Client: What is the target, and where does the antibody sit on it?

Consultant: It is HPr, a phosphocarrier protein from Bacillota. The modelled site covers the N-terminal residues, neighbouring strands and loops, and the helix residues Glu70 and Leu74. All structures and binding effects here are computational predictions, with no experimental measurements behind them.

Client: The target sequence is: MLSKKITIINESGLHARPAAILAQAAMKCDSEITIVTPEKTINPKSILGIMAAAIKKGTEIELQCEGTTEKEDLEKLAQLIESGLGE

The starting antibody Fv is: VH: EVQLVESGGGVVQPGGSLRLSCVASGFKFFKYYMNWVRQAPGKGLEWVAFVRQDPDKKYYAESVRGRFTISRDDSKNTVFLQMDSLRPEDTAIYYCAKDEPVSGEIHRSIDFAHWGQGTLVTVSS VL: QSALTQPASVSGSPGQSITISCTGTTSDVENFKYVSWYQQHPGKAPKAIIFDVSKRPSGISNRFSGSKFGNTASLTISGLQAEDEADYYCAAKLGTKGYLFGGGTKVTVL

Modelled complex:
């Protein structure tokens, strides 16, 4: 398993639009993907799962990828989150 | 401090069943994969099963597939191993173990960073 | 899937260096991306000493080093000490489906 800690920068957290962008990117990945928050774990391939987690600006999450493409998938998703998910 | 305490071991006849428990403390249990690893007397380590943070994602060694069931209850900080159709070769100390993420940029976890003391299962006629 | 192959025993004198090999018997061991090493003293639970091929957990002596070449991982113990007398196991990840341990190597300090 390969992982990275990332701080969420979105002013309104991971609401509907950034949640959709993250989920669409995660769906294209072949890795087993988990996001660990301080309160729960979520499957980032689920828009509803991301929004239900109510992740706010400044939250530190741990992005986890596991599989044959784990390095590429982790780097791609981490860059997308760190860039603000279209915001 | 991290603590893992296994229980439920004992002596059972071939074909019998046992349920092992591992109670966790000192960390947020829901964040971690949980593993069972066994060691027959005088023998090496054998990975048995793990369950991901998603409790429906369970994986087994071929030697136990179809006979053993791993499960977790995050509300009780507990991982279980239900062992059915027990055989003499299942005689072992059973450990639960958890991974430990390492801080930094992109990094790998220590796969079996913390271990319990183990619980002995003896399958004997 | 069979166990990873390790020598049954390795011995050395105090102050020497020893190396323990761990060889995968199938190509599905993912080129040892996840190779880790565990030390076990008699009657004790195992302790992680190397992870990610060559990294040491906090508190592990730099006398322990790990490497790999092809389908073989190696654990080297330099400056061998009496307390290093223990059993040593390699472990590898089987994709996302589980783990495989080596058969173990008993290290004897002469």
């Amino acid at each position: 398993m390969l992982s990275k800690k990332i701080t969420i920068i979105n002013e309104s957290g991971l609401h509907a639009r950034p949640a959709a962008i993250l989920a669409q990117a995660a769906m294209k990945c072949d890795s087993e993907i988990t996001i660990v928050t301080p309160e729960k774990t979520i499957n980032p391939k689920s828009i509803l799962g991301i929004m239900a987690a109510a992740i706010k600006k400044g939250t530190e999450i741990e992005l986890q990828c596991e599989g044959t493409t784990e390095k590429e998938d982790l780097e791609k998703l981490a860059q997308l989150i760190e860039s603000g998910l279209g915001e | 401090e991290v603590q893992l305490v296994e229980s439920g071991g004992g002596v059972v006849q071939p074909g019998g069943s046992l349920r092992l428990s591992c109670v966790a403390s000192g960390f947020k249990f829901f964040k971690y994969y949980m593993n069972w690893v066994r060691q027959a007397p005088g023998k090496g380590l054998e990975w048995v099963a793990f369950v991901r943070q998603d409790p429906d994602k369970k994986y087994y060694a071929e030697s136990v597939r179809g006979r053993f069931t791993i499960s977790r209850d995050d509300s009780k900080n507990t991982v279980f191993l239900q062992m059915d159709s027990l055989r003499p070769e299942d005689t072992a100390i059973y450990y639960c173990a958890k991974d430990e993420p390492v801080s930094g940029e992109i990094h790998r976890s220590i796969d079996f960073a913390h271990w319990g003391q183990g619980t002995l299962v003896t399958v004997s006629s | 899937q069979s166990a990873l192959t390790q020598p049954a025993s390795v011995s050395g004198s105090p102050g020497q260096s020893i190396t323990i090999s761990c060889t995968g018997t199938t190509s599905d061991v993912e080129n040892f991306k996840y190779v880790s090493w565990y030390q076990q003293h008699p009657g004790k639970a195992p302790k992680a000493i190397i992870f990610d091929v060559s990294k040491r957990p906090s508190g592990i002596s730099n006398r322990f080093s790990g490497s790999k070449f092809g389908n073989t991982a190696s654990l080297t113990i330099s400056g061998l000490q009496a307390e290093d007398e223990a059993d040593y196991y390699c472990a590898a990840k089987l994709g996302t489906k589980g783990y495989l341990f080596g058969g173990g190597t008993k290290v004897t300090v002469l």

Consultant: H: marks the heavy chain and L: the light, each numbered sequentially. Residues without a prefix are the target's. Each design is compared with the template, the best design so far.

Client: What does H:tyrosine 33 to histidine do in CDR-H1?

Consultant: It comes out behind in the prediction. Both rings rest against Met1, and H:Pro101 gains contact with Glu62, but L:Tyr34 loses its hold on Glu70 and L:Lys93 no longer lies against Glu66. Those light-chain losses may account for the cost.

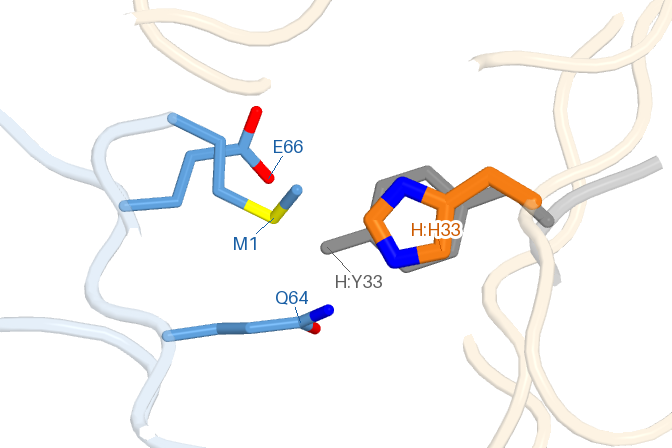
H:tyrosine 33 to histidine near Met1, Gln64 and Glu66, with the old side chain gray, the new one orange and target residues blue. Each close-up shows one of several predicted models, with close polar atoms joined by dashes; some don't hold up in repeat predictions, and the text doesn't count them.

Client: And H:arginine 108 to glycine, in CDR-H3?

Consultant: The prediction puts it about level with the template. Arginine lies against Leu2 and forms a salt bridge with Glu70, whereas glycine only grazes Met1 and Leu2. Apparently that salt bridge is dispensable.

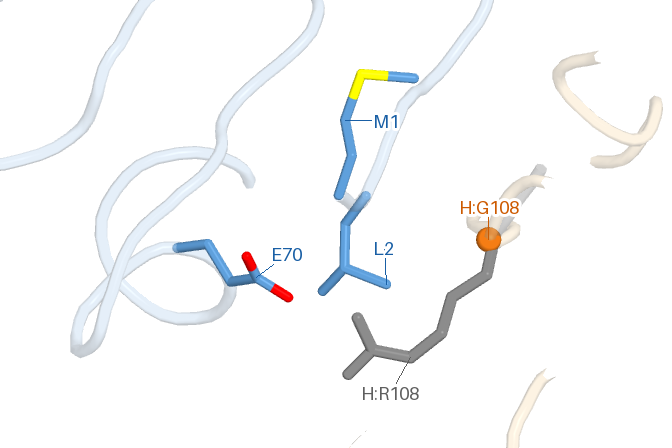
H:arginine 108 to glycine, with Met1, Leu2 and Glu70.

Client: What about H:phenylalanine 30 to glutamine?

Consultant: That design comes out far behind in the prediction. The CDR-H1 phenylalanine lies across Glu39, Lys40 and Thr41, and with glutamine the complex cannot be placed reliably. A flexible polar side chain is probably a poor substitute for a flat, nonpolar ring.

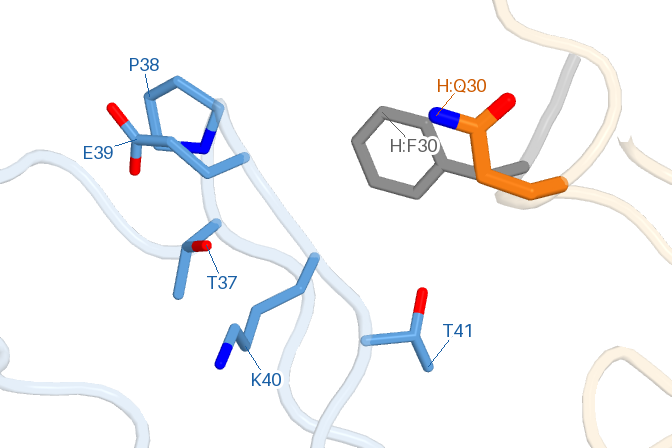
H:phenylalanine 30 to glutamine beside the Thr37 to Thr41 loop.

Client: How does L:tyrosine 34 to lysine fare in CDR-L1?

Consultant: In the prediction, it comes out behind. Tyrosine both hydrogen-bonds to Glu70 and rests against it; lysine offers a salt bridge instead. An exposed charge pair competes with water and may not repay the loss of the ring.

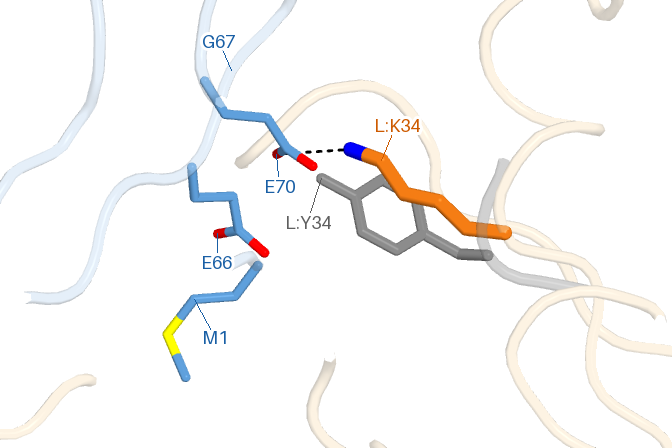
L:tyrosine 34 to lysine, with Met1, Glu66, Gly67 and Glu70.

Client: And H:glutamine 53 to threonine, in CDR-H2?

Consultant: It ends up far behind in the prediction. Glutamine touches Thr41 and hydrogen-bonds to Gln64, while the threonine design has no dependable binding pose. Threonine is polar too, but probably too short to bridge those residues.

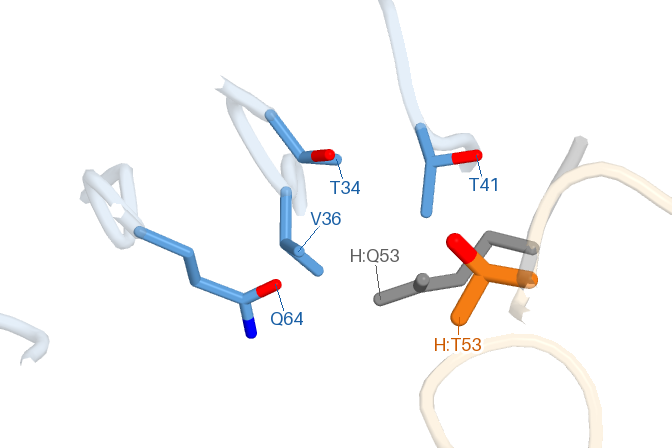
H:glutamine 53 to threonine, with Thr34, Val36, Thr41 and Gln64.

Client: What happens with H:arginine 108 to asparagine?

Consultant: This one comes out behind in the prediction. Asparagine gives up the Glu70 salt bridge and just brushes Met1 and Leu2. Glycine does the same at no evident cost, so the contacts do not explain the difference.

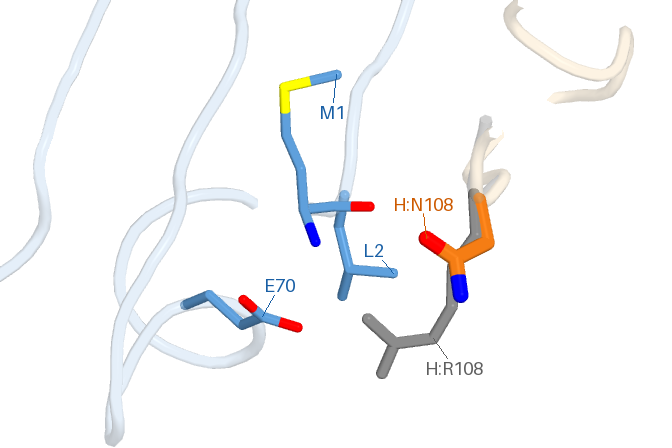
H:arginine 108 to asparagine, with Met1, Leu2 and Glu70.

Client: And H:tyrosine 33 to glutamine?

Consultant: The prediction leaves it far behind. Glutamine loses Met1 and hardly reaches Glu66. At Glu32, H:Lys57 lets go while H:Arg52 gains a salt bridge and H:Tyr59 a hydrogen bond. Since histidine keeps Met1 and costs less, a ring seems useful here, with tyrosine preferred.

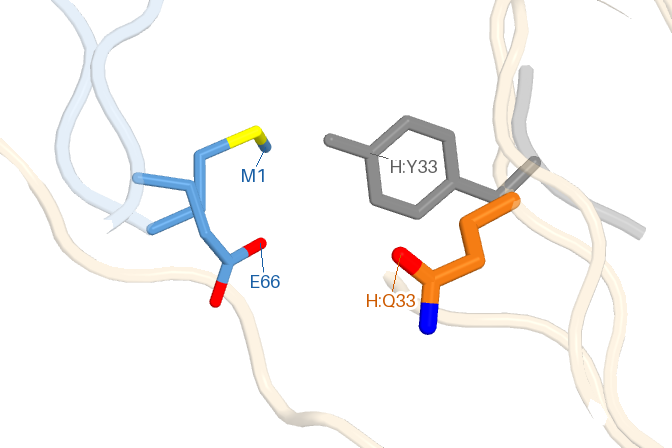
H:tyrosine 33 to glutamine, with Met1 and Glu66.

Client: What of H:proline 101 to leucine, in CDR-H3?

Consultant: It comes out roughly even in the prediction. Proline skims Glu62, and leucine merely skims more residues. Nearby, H:His107 gains contact with Lys5 and H:Ser109 with Met1, but H:Ile106 loses Lys4 and H:Asp111 nears the like-charged Glu66. These shifts may cancel.

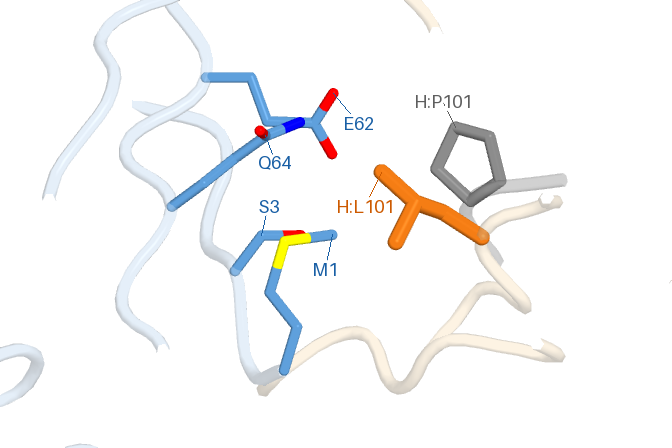
H:proline 101 to leucine, with Met1, Ser3, Glu62 and Gln64.

Client: And L:threonine 96 to alanine, in CDR-L3?

Consultant: It comes out ahead in the prediction and becomes the template. Both residues sit against Glu66, so the contacts give no clear reason. A smaller side chain with no hydroxyl to strip of water may fit more easily.

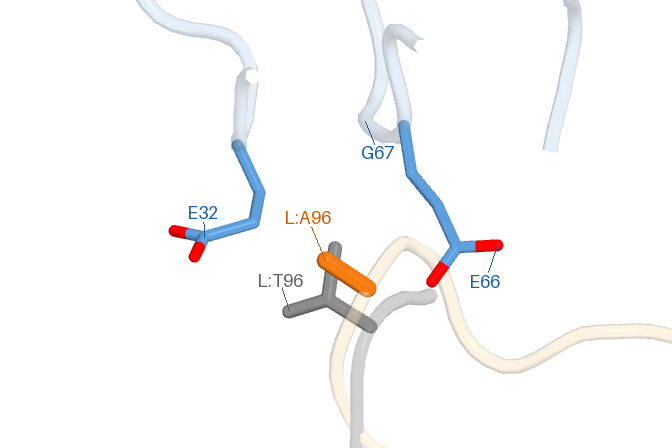
L:threonine 96 to alanine, with Glu32, Glu66 and Gly67.

Client: How about H:isoleucine 106 to tyrosine, in CDR-H3?

Consultant: The prediction shows little change, so isoleucine stays. It touches Leu2, Lys4 and Leu74. Tyrosine keeps the latter two, trades Leu2 for Glu75 and makes a backbone hydrogen bond with Ser3. Either bulky side chain seems able to cover this partly hydrophobic patch.

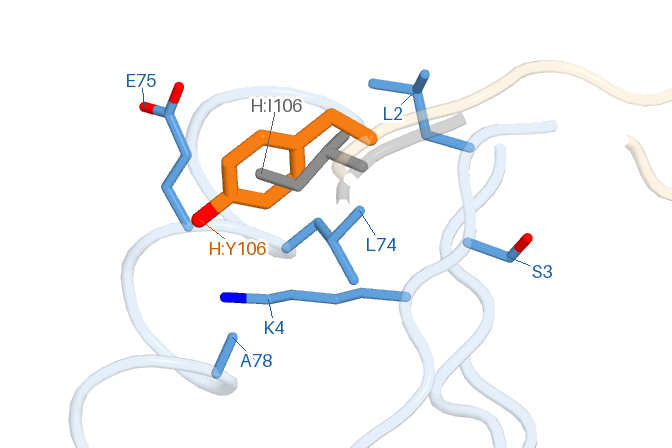
H:isoleucine 106 to tyrosine, with Leu2, Ser3, Lys4, Leu74, Glu75 and Ala78.

Client: And its neighbour, H:histidine 107 to glutamine?

Consultant: The design comes out ahead in the prediction, and the mutation joins L:Ala96 in the template. In the preceding template, histidine bonds to Ser3 only backbone to backbone. Glutamine keeps that link and adds another hydrogen bond to Ser3, perhaps because its flexible amide aligns more readily. H:Lys31 loses contact with Pro38, and H:Ile106 with Lys4.

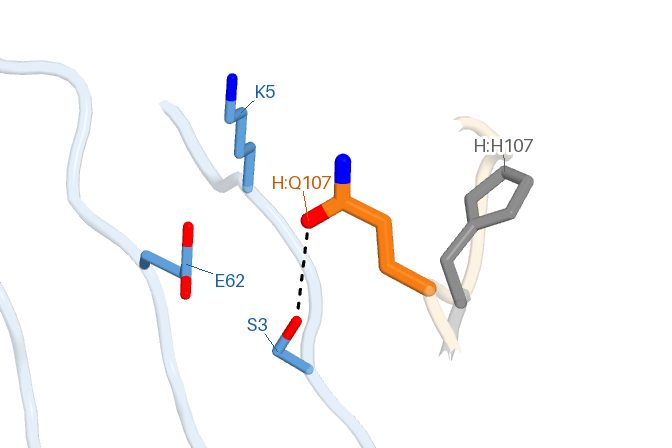
H:histidine 107 to glutamine, with Ser3, Lys5 and Glu62.

Client: What does H:glutamine 53 to tryptophan do?

Consultant: In the prediction it falls far behind. Tryptophan hydrogen-bonds to Thr34 and lies against Thr34, Thr41 and Ile42, but the Gln64 bond disappears and H:Lys57 no longer rests on Glu32. With threonine also faring poorly, glutamine's particular reach and amide seem to matter more than added surface.

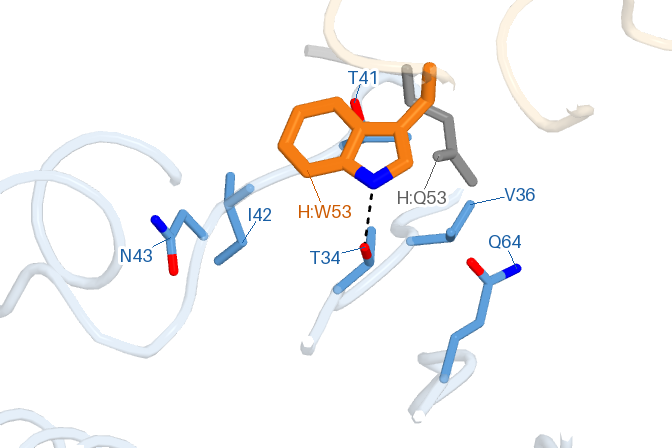
H:glutamine 53 to tryptophan, with Thr34, Val36, Thr41, Ile42, Asn43 and Gln64.

Client: And L:lysine 33 to tyrosine, in CDR-L1?

Consultant: This design comes out ahead in the prediction and takes over as the template. Lysine scarcely meets Thr68, whereas tyrosine settles against Gly67 and Thr68. Glycine leaves its backbone exposed, which plausibly suits a flat ring. The gain comes despite H:Asp111 approaching the like-charged Glu66.

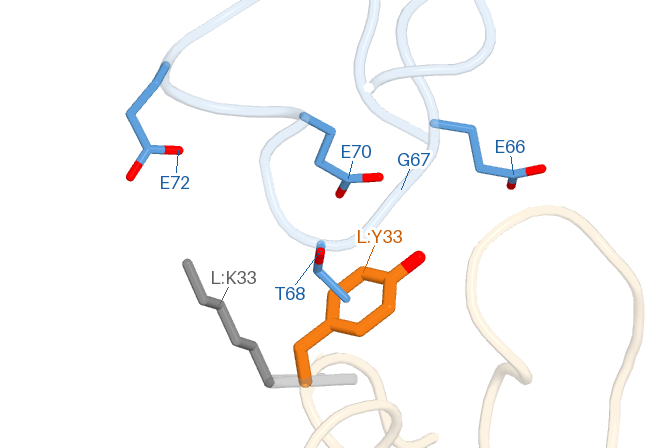
L:lysine 33 to tyrosine, with Glu66, Gly67, Thr68, Glu70 and Glu72.

Client: What about H:phenylalanine 30 to alanine?

Consultant: It comes out far behind in the prediction. Of the ring's contacts with Glu39, Lys40 and Thr41, only a faint touch on Thr41 remains. A methyl group appears too small to cover this loop.

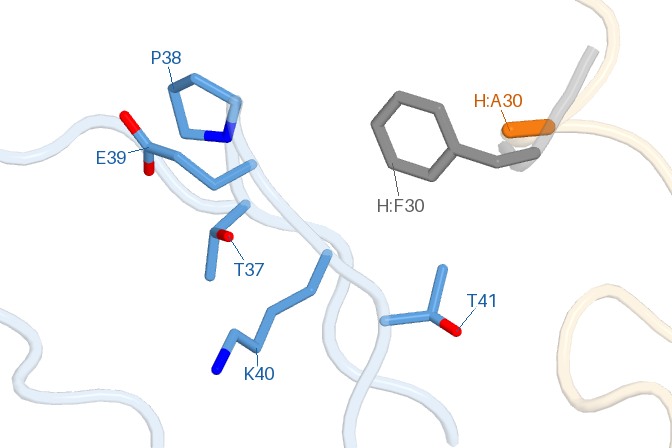
H:phenylalanine 30 to alanine beside the Thr37 to Thr41 loop.

Client: And L:tyrosine 33 to aspartate?

Consultant: The prediction places it behind the template. Aspartate leaves Gly67 and Thr68 and finds no lasting partner, although L:Tyr34 regains its contacts with Glu70. A short, negative side chain is probably ill suited to this acidic neighbourhood.

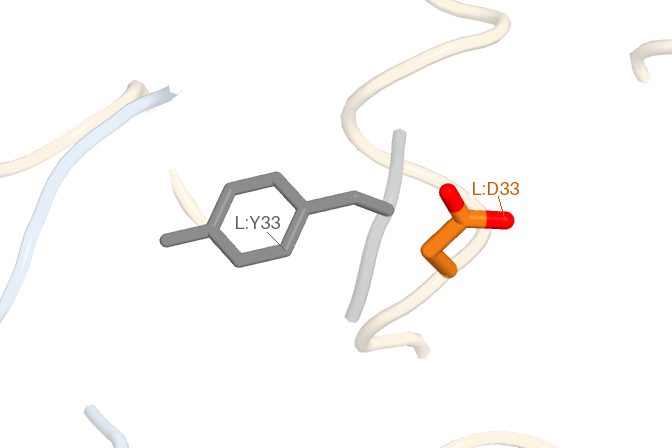
L:tyrosine 33 to aspartate, with the old binder laid onto the new pose and no target residue close enough to draw.

Client: How does H:phenylalanine 30 to leucine fare?

Consultant: It lands far behind in the prediction. Leucine keeps Lys40 but loses Glu39 and Thr41, while H:Lys31 gains a salt bridge with Glu62 and comes near the like-charged Lys5. Taken with glutamine and alanine, this suggests that the loop needs the ring's breadth, beyond hydrophobicity alone.

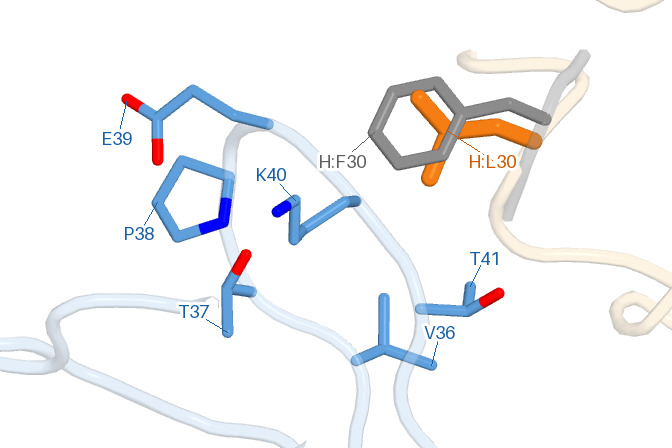
H:phenylalanine 30 to leucine beside Val36 and the Thr37 to Thr41 loop.

Client: Which design is best overall?

Consultant: The one combining L:threonine 96 to alanine, H:histidine 107 to glutamine and L:lysine 33 to tyrosine. It comes out far ahead of the start in the prediction, with a confidently modelled interface.

Its sequence is: VH: EVQLVESGGGVVQPGGSLRLSCVASGFKFFKYYMNWVRQAPGKGLEWVAFVRQDPDKKYYAESVRGRFTISRDDSKNTVFLQMDSLRPEDTAIYYCAKDEPVSGEIQRSIDFAHWGQGTLVTVSS VL: QSALTQPASVSGSPGQSITISCTGTTSDVENFYYVSWYQQHPGKAPKAIIFDVSKRPSGISNRFSGSKFGNTASLTISGLQAEDEADYYCAAKLGAKGYLFGGGTKVTVL

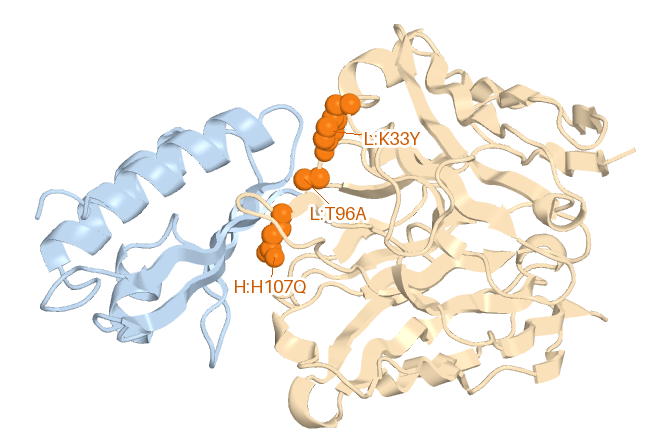
The final complex, with the target pale blue, the binder pale orange and the mutated side chains as orange spheres.

Client: So what does this target want from a binder?

Consultant: The predictions favor keeping phenylalanine at H:30 across Glu39 to Thr41, glutamine at H:53 reaching Gln64, and tyrosine at H:33 against Met1. They also favor glutamine at H:107 bonding to Ser3, tyrosine at L:33 over Gly67 and Thr68, and a small alanine at L:96 beside Glu66.

H:Arg52, H:Lys57, L:Lys93 and H:Glu105 supply modelled salt bridges, though no mutation tests them directly. There is some latitude in CDR-H3, which tolerates leucine at H:101, tyrosine at H:106 and glycine at H:108.

The predictions argue against asparagine at H:108, aspartate at L:33, and trading the L:Tyr34 ring for lysine. Above all, they disfavor giving up the rings at H:30 and H:33, or making H:53 shorter or bulkier.